Nanobody variants against a Micrococcales 2-dehydro-3-deoxygluconokinase

The starting design was a 113-residue nanobody (VHH) modelled against 2-dehydro-3-deoxygluconokinase from Micrococcales, possibly a single domain of the enzyme. All structures and binding effects here are computed estimates, and only experiments could confirm them. Numbering runs sequentially along each chain and follows no antibody scheme.

Target: MSHGTYVVTLGETMALMASDKAGPLAHASTMSLGIGGSESNVAIGLQRLGVQAVWCSRIGADSLGQLVEREIRAEGVVVHVTVDDDAPTGLMVKERRTPTAQKVAYYRSGSAGSRIAPDDVDERLIAGAALLHVSGITPALSPQAASTFTTLSPQPKQPVFRHLST

Starting design: DVQLQASGGGSVQAGGSLRLSCVASQNISRFDFMGWYRQVPGSQRERVALILGTYIDYAGSVEGRFTISRDNAKNSIYLQMNNLKPEDSAVYYCRAWYRRSYWGQGTQVTVSS

Folding the sequences together gives this model.
């Protein structure tokens, strides 16, 4: 069986709200909006290096889910998401207590991304990938995520270097 | 709400050619990926060719013989199948992904030796 040279990553990406100034969050009046997630960061990095990446995940049916999807797709990453009508997109809030000290609060319990399940992942797309990247955090998010991780992790596809040399 | 209509199947002698078409009810530039799968009775659908962003992926068994392409103006993807072999006989399905999977109806390809 021949496999493609694209990479699949699987994991939650959250909306990120970061304070614009150093100081306690309770005193902040403005926040910058972005995204955060290690698996989507890997996908974006691969894409910038010229490797086609596919990011698999689950997002909420909400504006923050649209933000996450849009930002990742804008990097050229193929976005393979399921939309969850019953759970919100996860949220990170970053507080810069001092210019060099920061605190991150996570609002991801029960999030769409914590509910990644085996049905959210296309096994045929995974089987064709050169590599599957996951983190250890994904299976800890929920029983559904743990089951998905167990189903996929034992046999990640490795690159065939002989094909790359020709 | 996405409809995919596959066509172009038929019977052909080994060494012959066929061109499959898949017409979408929406602008195909919105899809994260599109492609072709095939299935013989008793087996699962297998990947034939995918358009993944700017990357085109082929199964090894068809590489060099099959060419996937798209025409955004006609909301269509195509599979040009050359040098057909009896083992290419299957029901061929087109697929598109945008927040969920959409499958077309199958089109039968039969290659006689």
């Amino acid at each position: 069986m021949s496999h493609g040279t694209y990479v699949v990553t699987l994991g939650e990406t959250m909306a990120l709200m970061a304070s614009d100034k150093a100081g306690p969050l309770a005193h902040a009046s403005t926040m910058s909006l972005g995204i955060g997630g290690s698996e989507s960061n890997v996908a974006i990095g691969l894409q910038r290096l010229g490797v086609q990446a596919v990011w698999c995940s689950r997002i909420g049916a909400d504006s923050l889910g649209q933000l996450v999807e849009r930002e990742i797709r804008a990097e050229g990453v193929v976005v393979h998401v399921t939309v969850d009508d019953d759970a919100p997109t996860g949220l990170m809030v970053k507080e810069r207590r001092t210019p060099t000290a920061q605190k991150v609060a996570y609002y991801r319990s029960g999030s769409a991304g914590s509910r990644i399940a085996p049905d959210d992942v296309d096994e045929r797309l995974i089987a064709g990938a050169a590599l599957l990247h996951v983190s250890g955090i994904t299976p800890a998010l929920s029983p559904q995520a743990a089951s998905t991780f167990t189903t996929l992790s034992p046999q990640p596809k490795q690159p065939v270097f002989r094909h790359l040399s020709t | 709400d996405v409809q995919l209509q596959a066509s172009g199947g038929g019977s052909v002698q080994a060494g012959g050619s066929l061109r499959l078409s898949c017409v979408a009810s929406q602008n195909i530039s919105r899809f994260d990926f599109m492609g072709w799968y095939r299935q013989v009775p008793g087996s699962q659908r297998e990947r034939v060719a995918l358009i993944l962003g700017t990357y085109i992926d082929y199964a090894g068994s068809v590489e060099g013989r099959f060419t996937i392409s798209r025409d955004n103006a006609k909301n269509s993807i195509y599979l040009q199948m050359n040098n057909l072999k009896p083992e290419d006989s299957a029901v061929y399905y087109c697929r598109a992904w945008y927040r969920r999977s959409y499958w077309g109806q199958g089109t039968q390809v039969t290659v006689s030796s």

The nanobody lay across the target strand carrying V78, V79 and H80. In CDR1, D32 formed a salt bridge with target R73, and F33 rested on target H80 and L125. In CDR2, L52, Y55 and D57 gathered around Y6 in the target's N-terminal loop. In CDR3, W97 hydrogen-bonded to target H80, while R95 and R99 paired with target D122 and E69, respectively. Framework Y37 lay against target R124. This design served as the first lead, and mutations always refer to the nanobody.

1. G53Q in CDR2 was combined with Y98D in CDR3. G53 had only grazed target Q52 and V78, and Y98 had grazed target E69 and R73. Predicted binding was much weaker, with no reliable pose. Glutamine may not have fitted where glycine sat, or the aspartate may have been repelled by target E69.

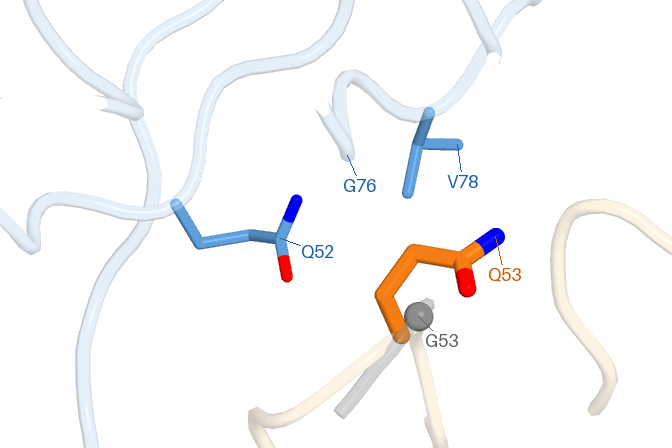
G53Q near target Q52, G76 and V78, with the old side chain gray, the new one orange and target residues blue. Each close-up shows one of several predicted models, with close polar atoms joined by dashes; the discussion ignores those that don't recur across predictions.

2. F33Y, L52I and W97S changed one residue in each CDR. F33 had packed against target H80 and L125, L52 against target Y6 and V78, and W97 against target H80, with a hydrogen bond. The modelled interface improved, and this variant became the current lead. Y33 kept the contact with target L125 and added a hydrogen bond to target D122, I52 also reached target Q52, and S97 only brushed target H80. The tyrosine hydroxyl was a plausible source of the gain, although its effect was not isolated.

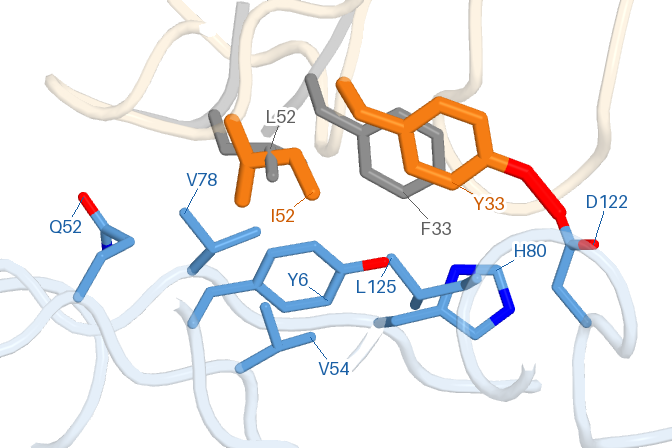
L52I and F33Y with target Y6, Q52, V78, H80, D122 and L125.

3. This variant carried Y55T, Y98R and R99S. Y55 had lain on target T5, Y6 and Q52 and bonded to the T5 backbone. Y98 had skimmed target R73, and R99 had paired with target E69 while touching V83 and sitting near R73. The combination was predicted to be neutral, so the lead was kept. T55 hydrogen-bonded to target Q52, R98 took over the E69 salt bridge, and binder R47 and D57 bonded to the target's N-terminal backbone. Gains and losses apparently cancelled.

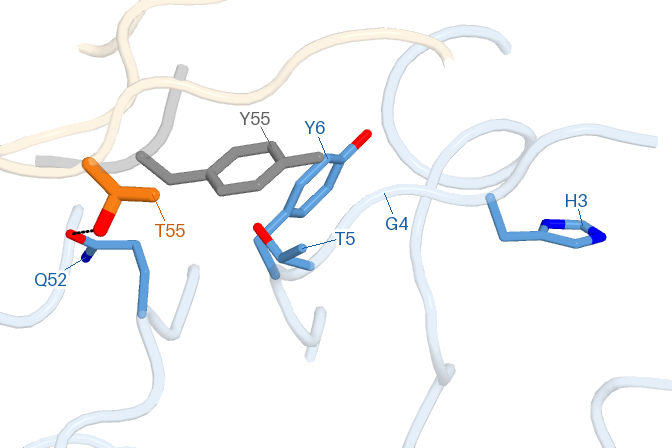
Y55T beside target H3, G4, T5, Y6 and Q52.

4. Y98R and R99S were next tested with Y55 in place, again altering the residues facing target E69 and R73. The variant scored far below the current lead and had no dependable pose. It differed from variant 3 only at position 55, so threonine there appeared to make this CDR3 pair tolerable.

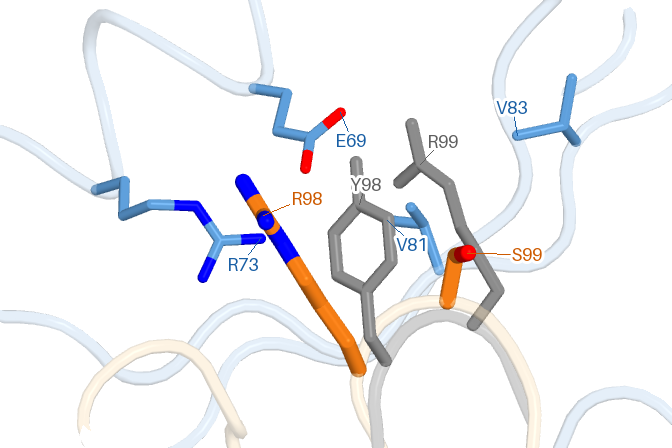
R99S and Y98R with target E69, R73, V81 and V83.

5. R99S alone replaced the arginine that paired with target E69 and touched V83. Predicted binding was weaker. S99 hydrogen-bonded to target E69 and R73, and its backbone paired with target V79 and V81, while binder Y55 lost its packing on target T5. In this background, the new bonds evidently did not make up for the lost salt bridge and packing.

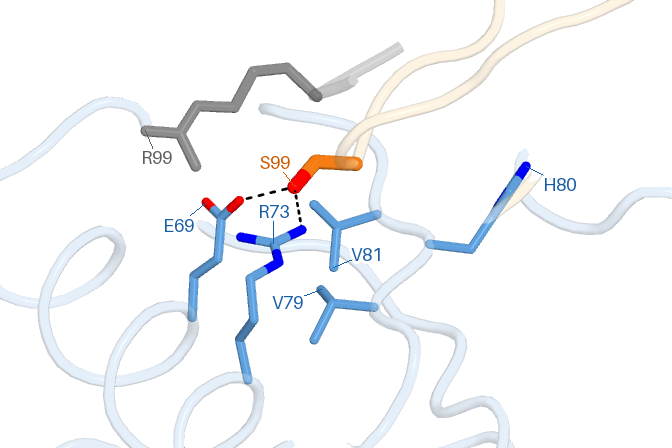
R99S with target E69, R73, V79, H80 and V81, the old binder superimposed on the new pose.

6. G53N, D57S, S97M and R99V were introduced together. G53 had lightly touched target Q52 and V78, D57 target S2 and H3, and S97 target H80, while R99 held the E69 salt bridge. The modelled interface deteriorated sharply, and no pose could be trusted. Valine could not replace the ion pair, and position 53 had again gained a side chain, but the cause remained unresolved.

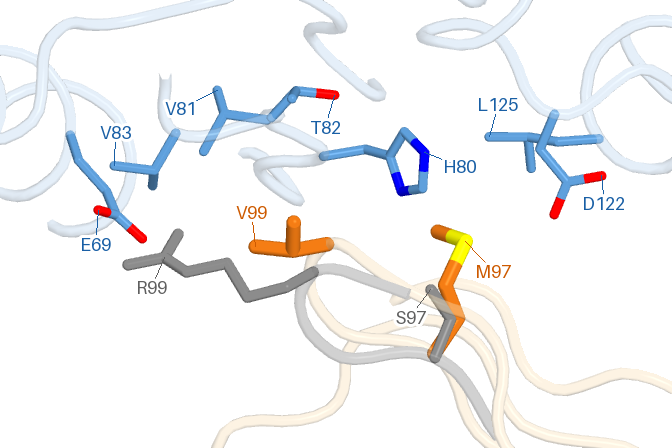
R99V and S97M with target E69, H80, V81, V83 and D122, the variant superimposed on the earlier pose.

7. M34V in CDR1 was paired with Y55T. M34 had made no steady target contact, whereas Y55 had covered target T5, Y6 and Q52. The pair was predicted to be beneficial and was carried forward. T55 hydrogen-bonded to target Q52, binder R47 reached the backbone of target S2, and binder L50 packed on target Y6. As in variant 3, the smaller residue may have let the target's N-terminus settle closer. V34 stayed off the target, so any contribution from it was probably indirect.

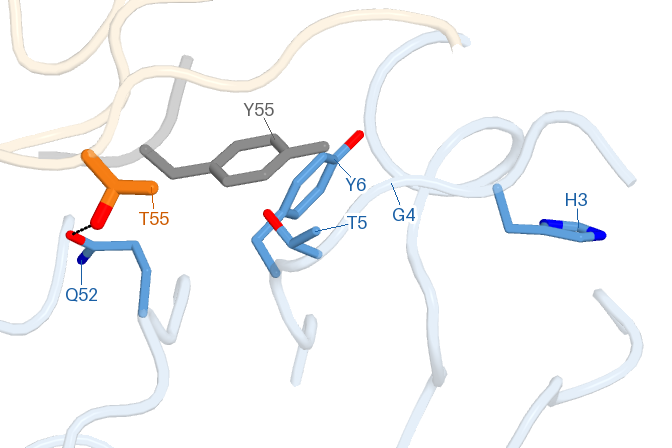
Y55T with target H3, G4, T5, Y6 and Q52.

8. R30D and R95S were added along with Y98R and R99S. R30 had no steady partner, R95 had paired with target D122, Y98 had skimmed target E69 and R73, and R99 had paired with E69. The variant scored above the current lead and replaced it. The R98 backbone hydrogen-bonded to target H80, and binder Y33 packed on H80 as well. D30 and S95 made no steady contact, and S99 very little. A gain despite two lost salt bridges was not well explained by the contacts, though reduced positive charge may have suited a surface bearing R73 and R124.

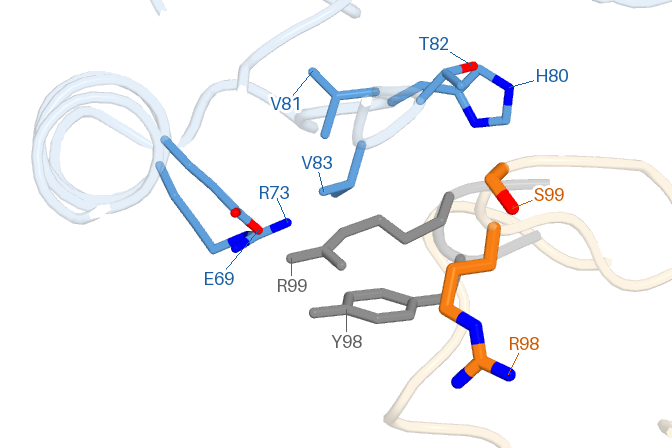
R99S and Y98R among target E69, R73, H80, V81, T82 and V83.

9. S97Y enlarged a CDR3 residue that had only brushed target H80 and D122. The mutation was predicted to be strongly deleterious. Y97 packed on target H80 and hydrogen-bonded to it and to the V81 backbone. However, binder Y33 and S101 lost their bonds to target D122, and binder T55 lost its bond to target Q52. The ring probably won local contacts by displacing more valuable ones.

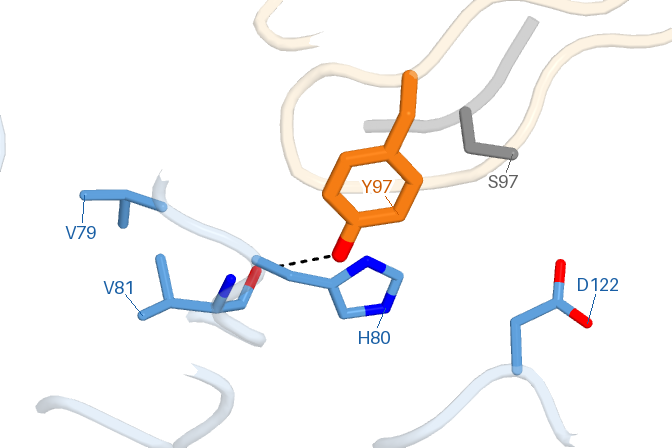
S97Y beside target V79, H80, V81 and D122.

10. Y33H, D57N, A59Y and S99H spanned all three CDRs. Y33 had engaged target H80, D122 and L125, and D57 had touched target G4 and Y6 and bonded to the T5 backbone. A59 had grazed target S2, and S99 the stretch from target H80 to T82. Predicted binding was far weaker, without a convincing pose. Histidine may have been too short to stand in for Y33, but any of the mutations could have contributed.

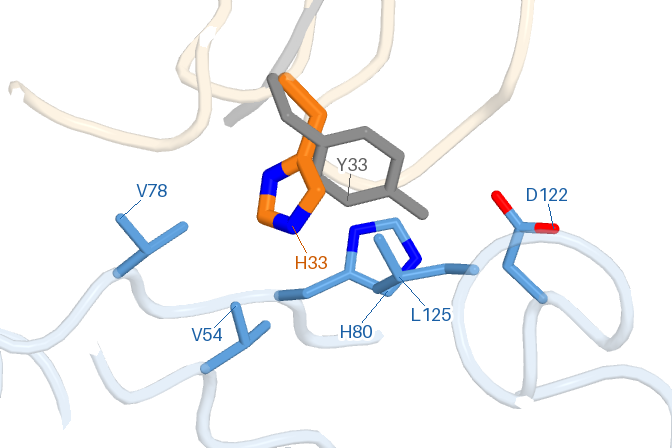
Y33H with target V54, V78, H80, D122 and L125, the variant superimposed on the earlier pose.

11. D32K was combined with A59Y. D32 had paired with target R73 and hydrogen-bonded to target H80, while A59 lay at the edge of target S2. This variant scored far below the current lead, and its placement was uncertain. Lysine would turn attraction to R73 into repulsion, although A59Y, shared with variant 10, could also have been responsible.

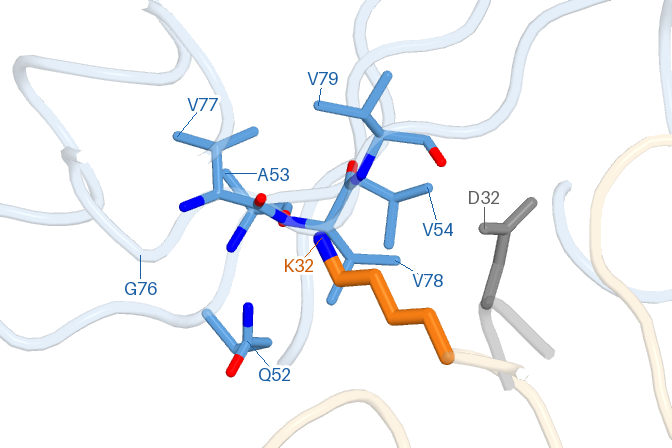
D32K with target Q52, V54, V77, V78 and V79, the variant superimposed on the earlier pose.

12. L50N, G53Y and R98A came next. L50 had packed on target Y6, G53 had sat just beside target Q52 and V78, and the R98 backbone had bonded to target H80. The modelled interface deteriorated greatly, leaving no reliable pose. Alanine could in principle keep a backbone bond, so lost hydrophobic packing at 50 or crowding at 53 seemed likelier explanations.

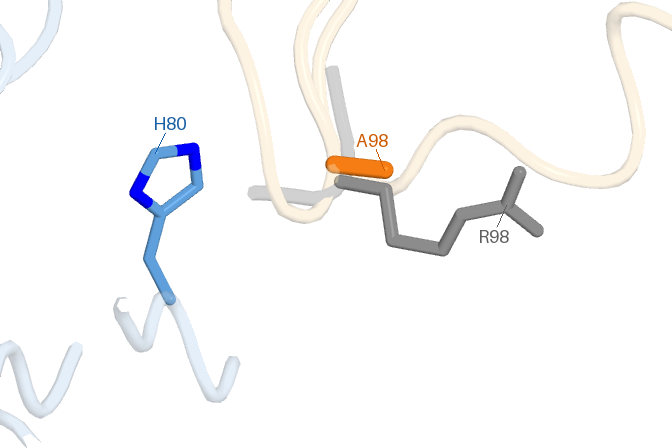
R98A next to target H80.

13. Y33P, T55V and R98Y altered residues that had hydrogen-bonded to target D122, Q52 and H80, respectively. Predicted binding was weaker, and the pose shifted. P33 barely reached the target, V55 touched target Q52 without a hydrogen bond, and Y98 engaged target R73. The salt bridge from binder D32 to R73 disappeared, as did the contacts of binder R47 and L50 with the target's N-terminus. New contacts elsewhere apparently could not offset these losses.

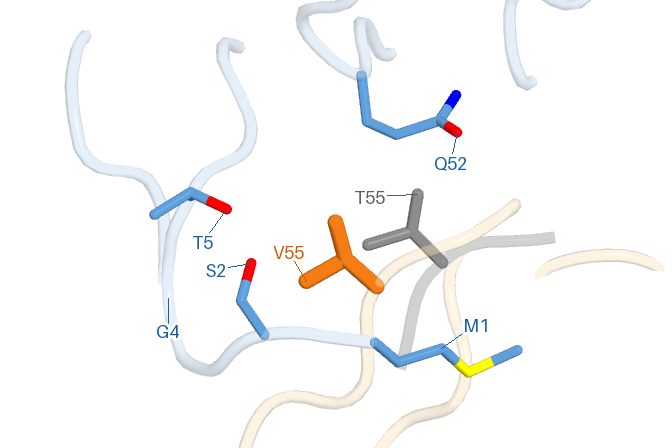
T55V with target M1, S2, G4, T5 and Q52.

14. I52L restored the original CDR2 leucine in place of an isoleucine that packed on target Y6, Q52 and V78. The modelled interface improved, making this the current lead. L52 retained Y6 and Q52 but no longer packed on V78, so the contacts did not explain the gain. Leucine's shape may simply have fitted better, which suggested that L52I had not driven the improvement in variant 2.

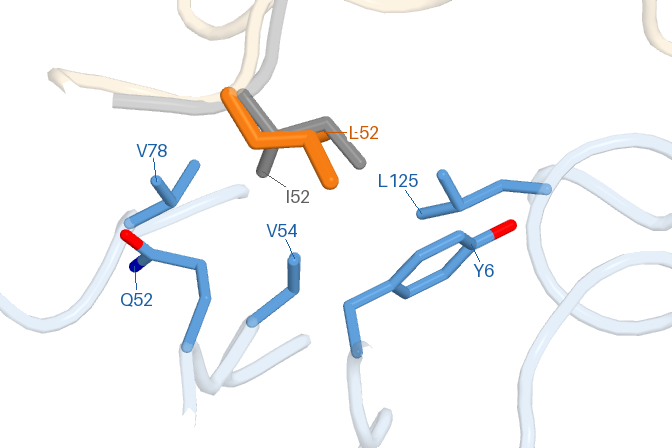
I52L among target Y6, Q52, V54, V78 and L125.

15. D32G, L50H, D57W and A59W were made together. D32 had bonded to target R73 and H80, L50 and D57 had packed on target Y6, D57 had also bonded to the T5 backbone, and A59 had grazed target S2. The set was predicted to be highly deleterious, and the nanobody adopted a different pose. G32 lost contact, H50 and both tryptophans met target H80, and W57 also reached target D122, R124 and L125. These contacts seemed a poor substitute for the original arrangement.

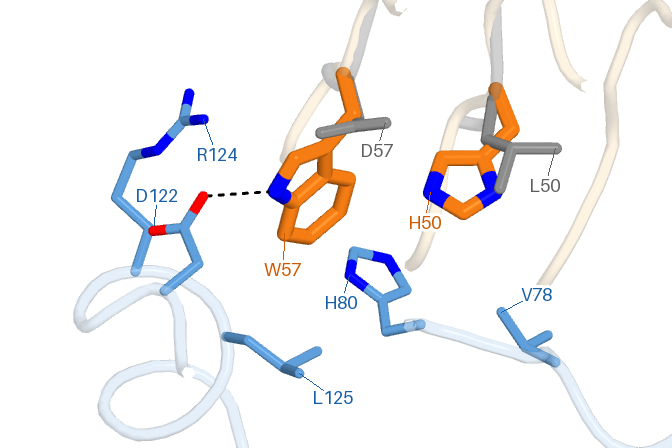
D57W and L50H with target V78, H80, D122, R124 and L125, the old binder superimposed on the new pose.

16. Y33G removed the side chain that packed on target H80 and L125 and hydrogen-bonded to target D122. Predicted binding was much weaker. G33 made no steady contact, and binder D32 lost its bond to target H80, which binder S97 now engaged. This single mutation pointed to Y33 as an anchor, probably because it offered both a broad ring and a hydroxyl.

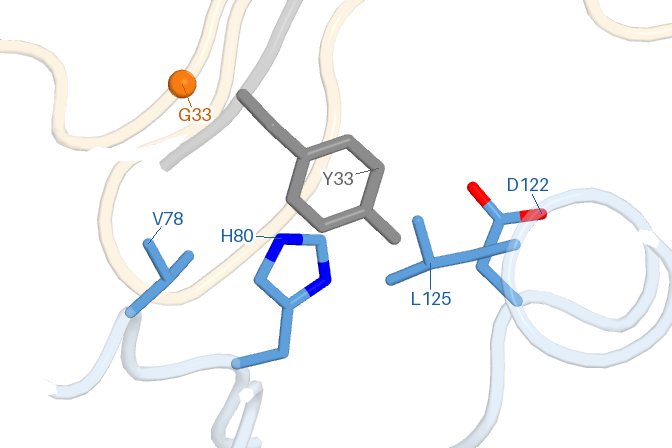
Y33G with target V78, H80, D122 and L125.

17. D32I, L52V and S101N were combined. D32 had bonded to target R73 and H80, L52 had packed on target Y6 and Q52, and S101 in CDR3 had hydrogen-bonded to target D122. The variant scored far below the current lead, with no credible pose. Loss of the acid at 32 was a likely factor, though the shorter valine and larger asparagine could not be excluded.

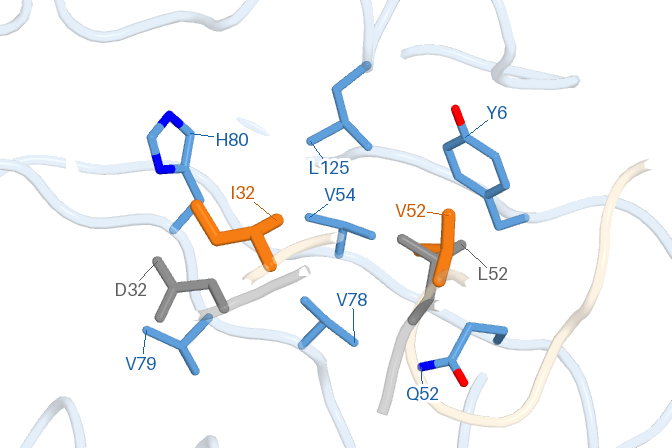
D32I and L52V with target Y6, Q52, V54, V78, V79, H80 and L125.

Variant 14 was the best design overall. It had a confidently modelled interface and scored far above the start, from which it differed by R30D, F33Y, M34V, Y55T, R95S, W97S, Y98R and R99S.

Final design: DVQLQASGGGSVQAGGSLRLSCVASQNISDFDYVGWYRQVPGSQRERVALILGTTIDYAGSVEGRFTISRDNAKNSIYLQMNNLKPEDSAVYYCSASRSRSYWGQGTQVTVSS

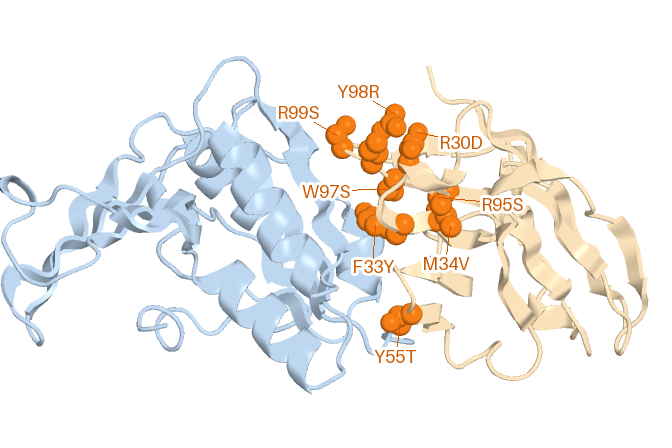
The final complex, with the target pale blue, the binder pale orange and side chains that differ from the start as orange spheres.

For this target, the predictions favor a binder with tyrosine at 33, covering target H80 and L125 and bonding to D122, and an acid at 32 to meet target R73. They favor leucines at 50 and 52 against target Y6, with a small polar threonine at 55 for target Q52. Supporting contacts came from binder R47, D57 and G60 to the target's N-terminal backbone, binder S101 to target D122, and binder Y37 and W103 to target R124.

The predictions argue against removing the ring at 33 or placing a bulky tyrosine at 97. Replacing D32 or G53 and enlarging A59 also fared poorly, though these were only tested alongside other mutations. The CDR3 salt bridges were dispensable in the final background, but R99S alone was unfavorable in an earlier one. Overall, the models favored keeping the contacts with target R73, D122 and the N-terminal loop together over adding large side chains at their expense.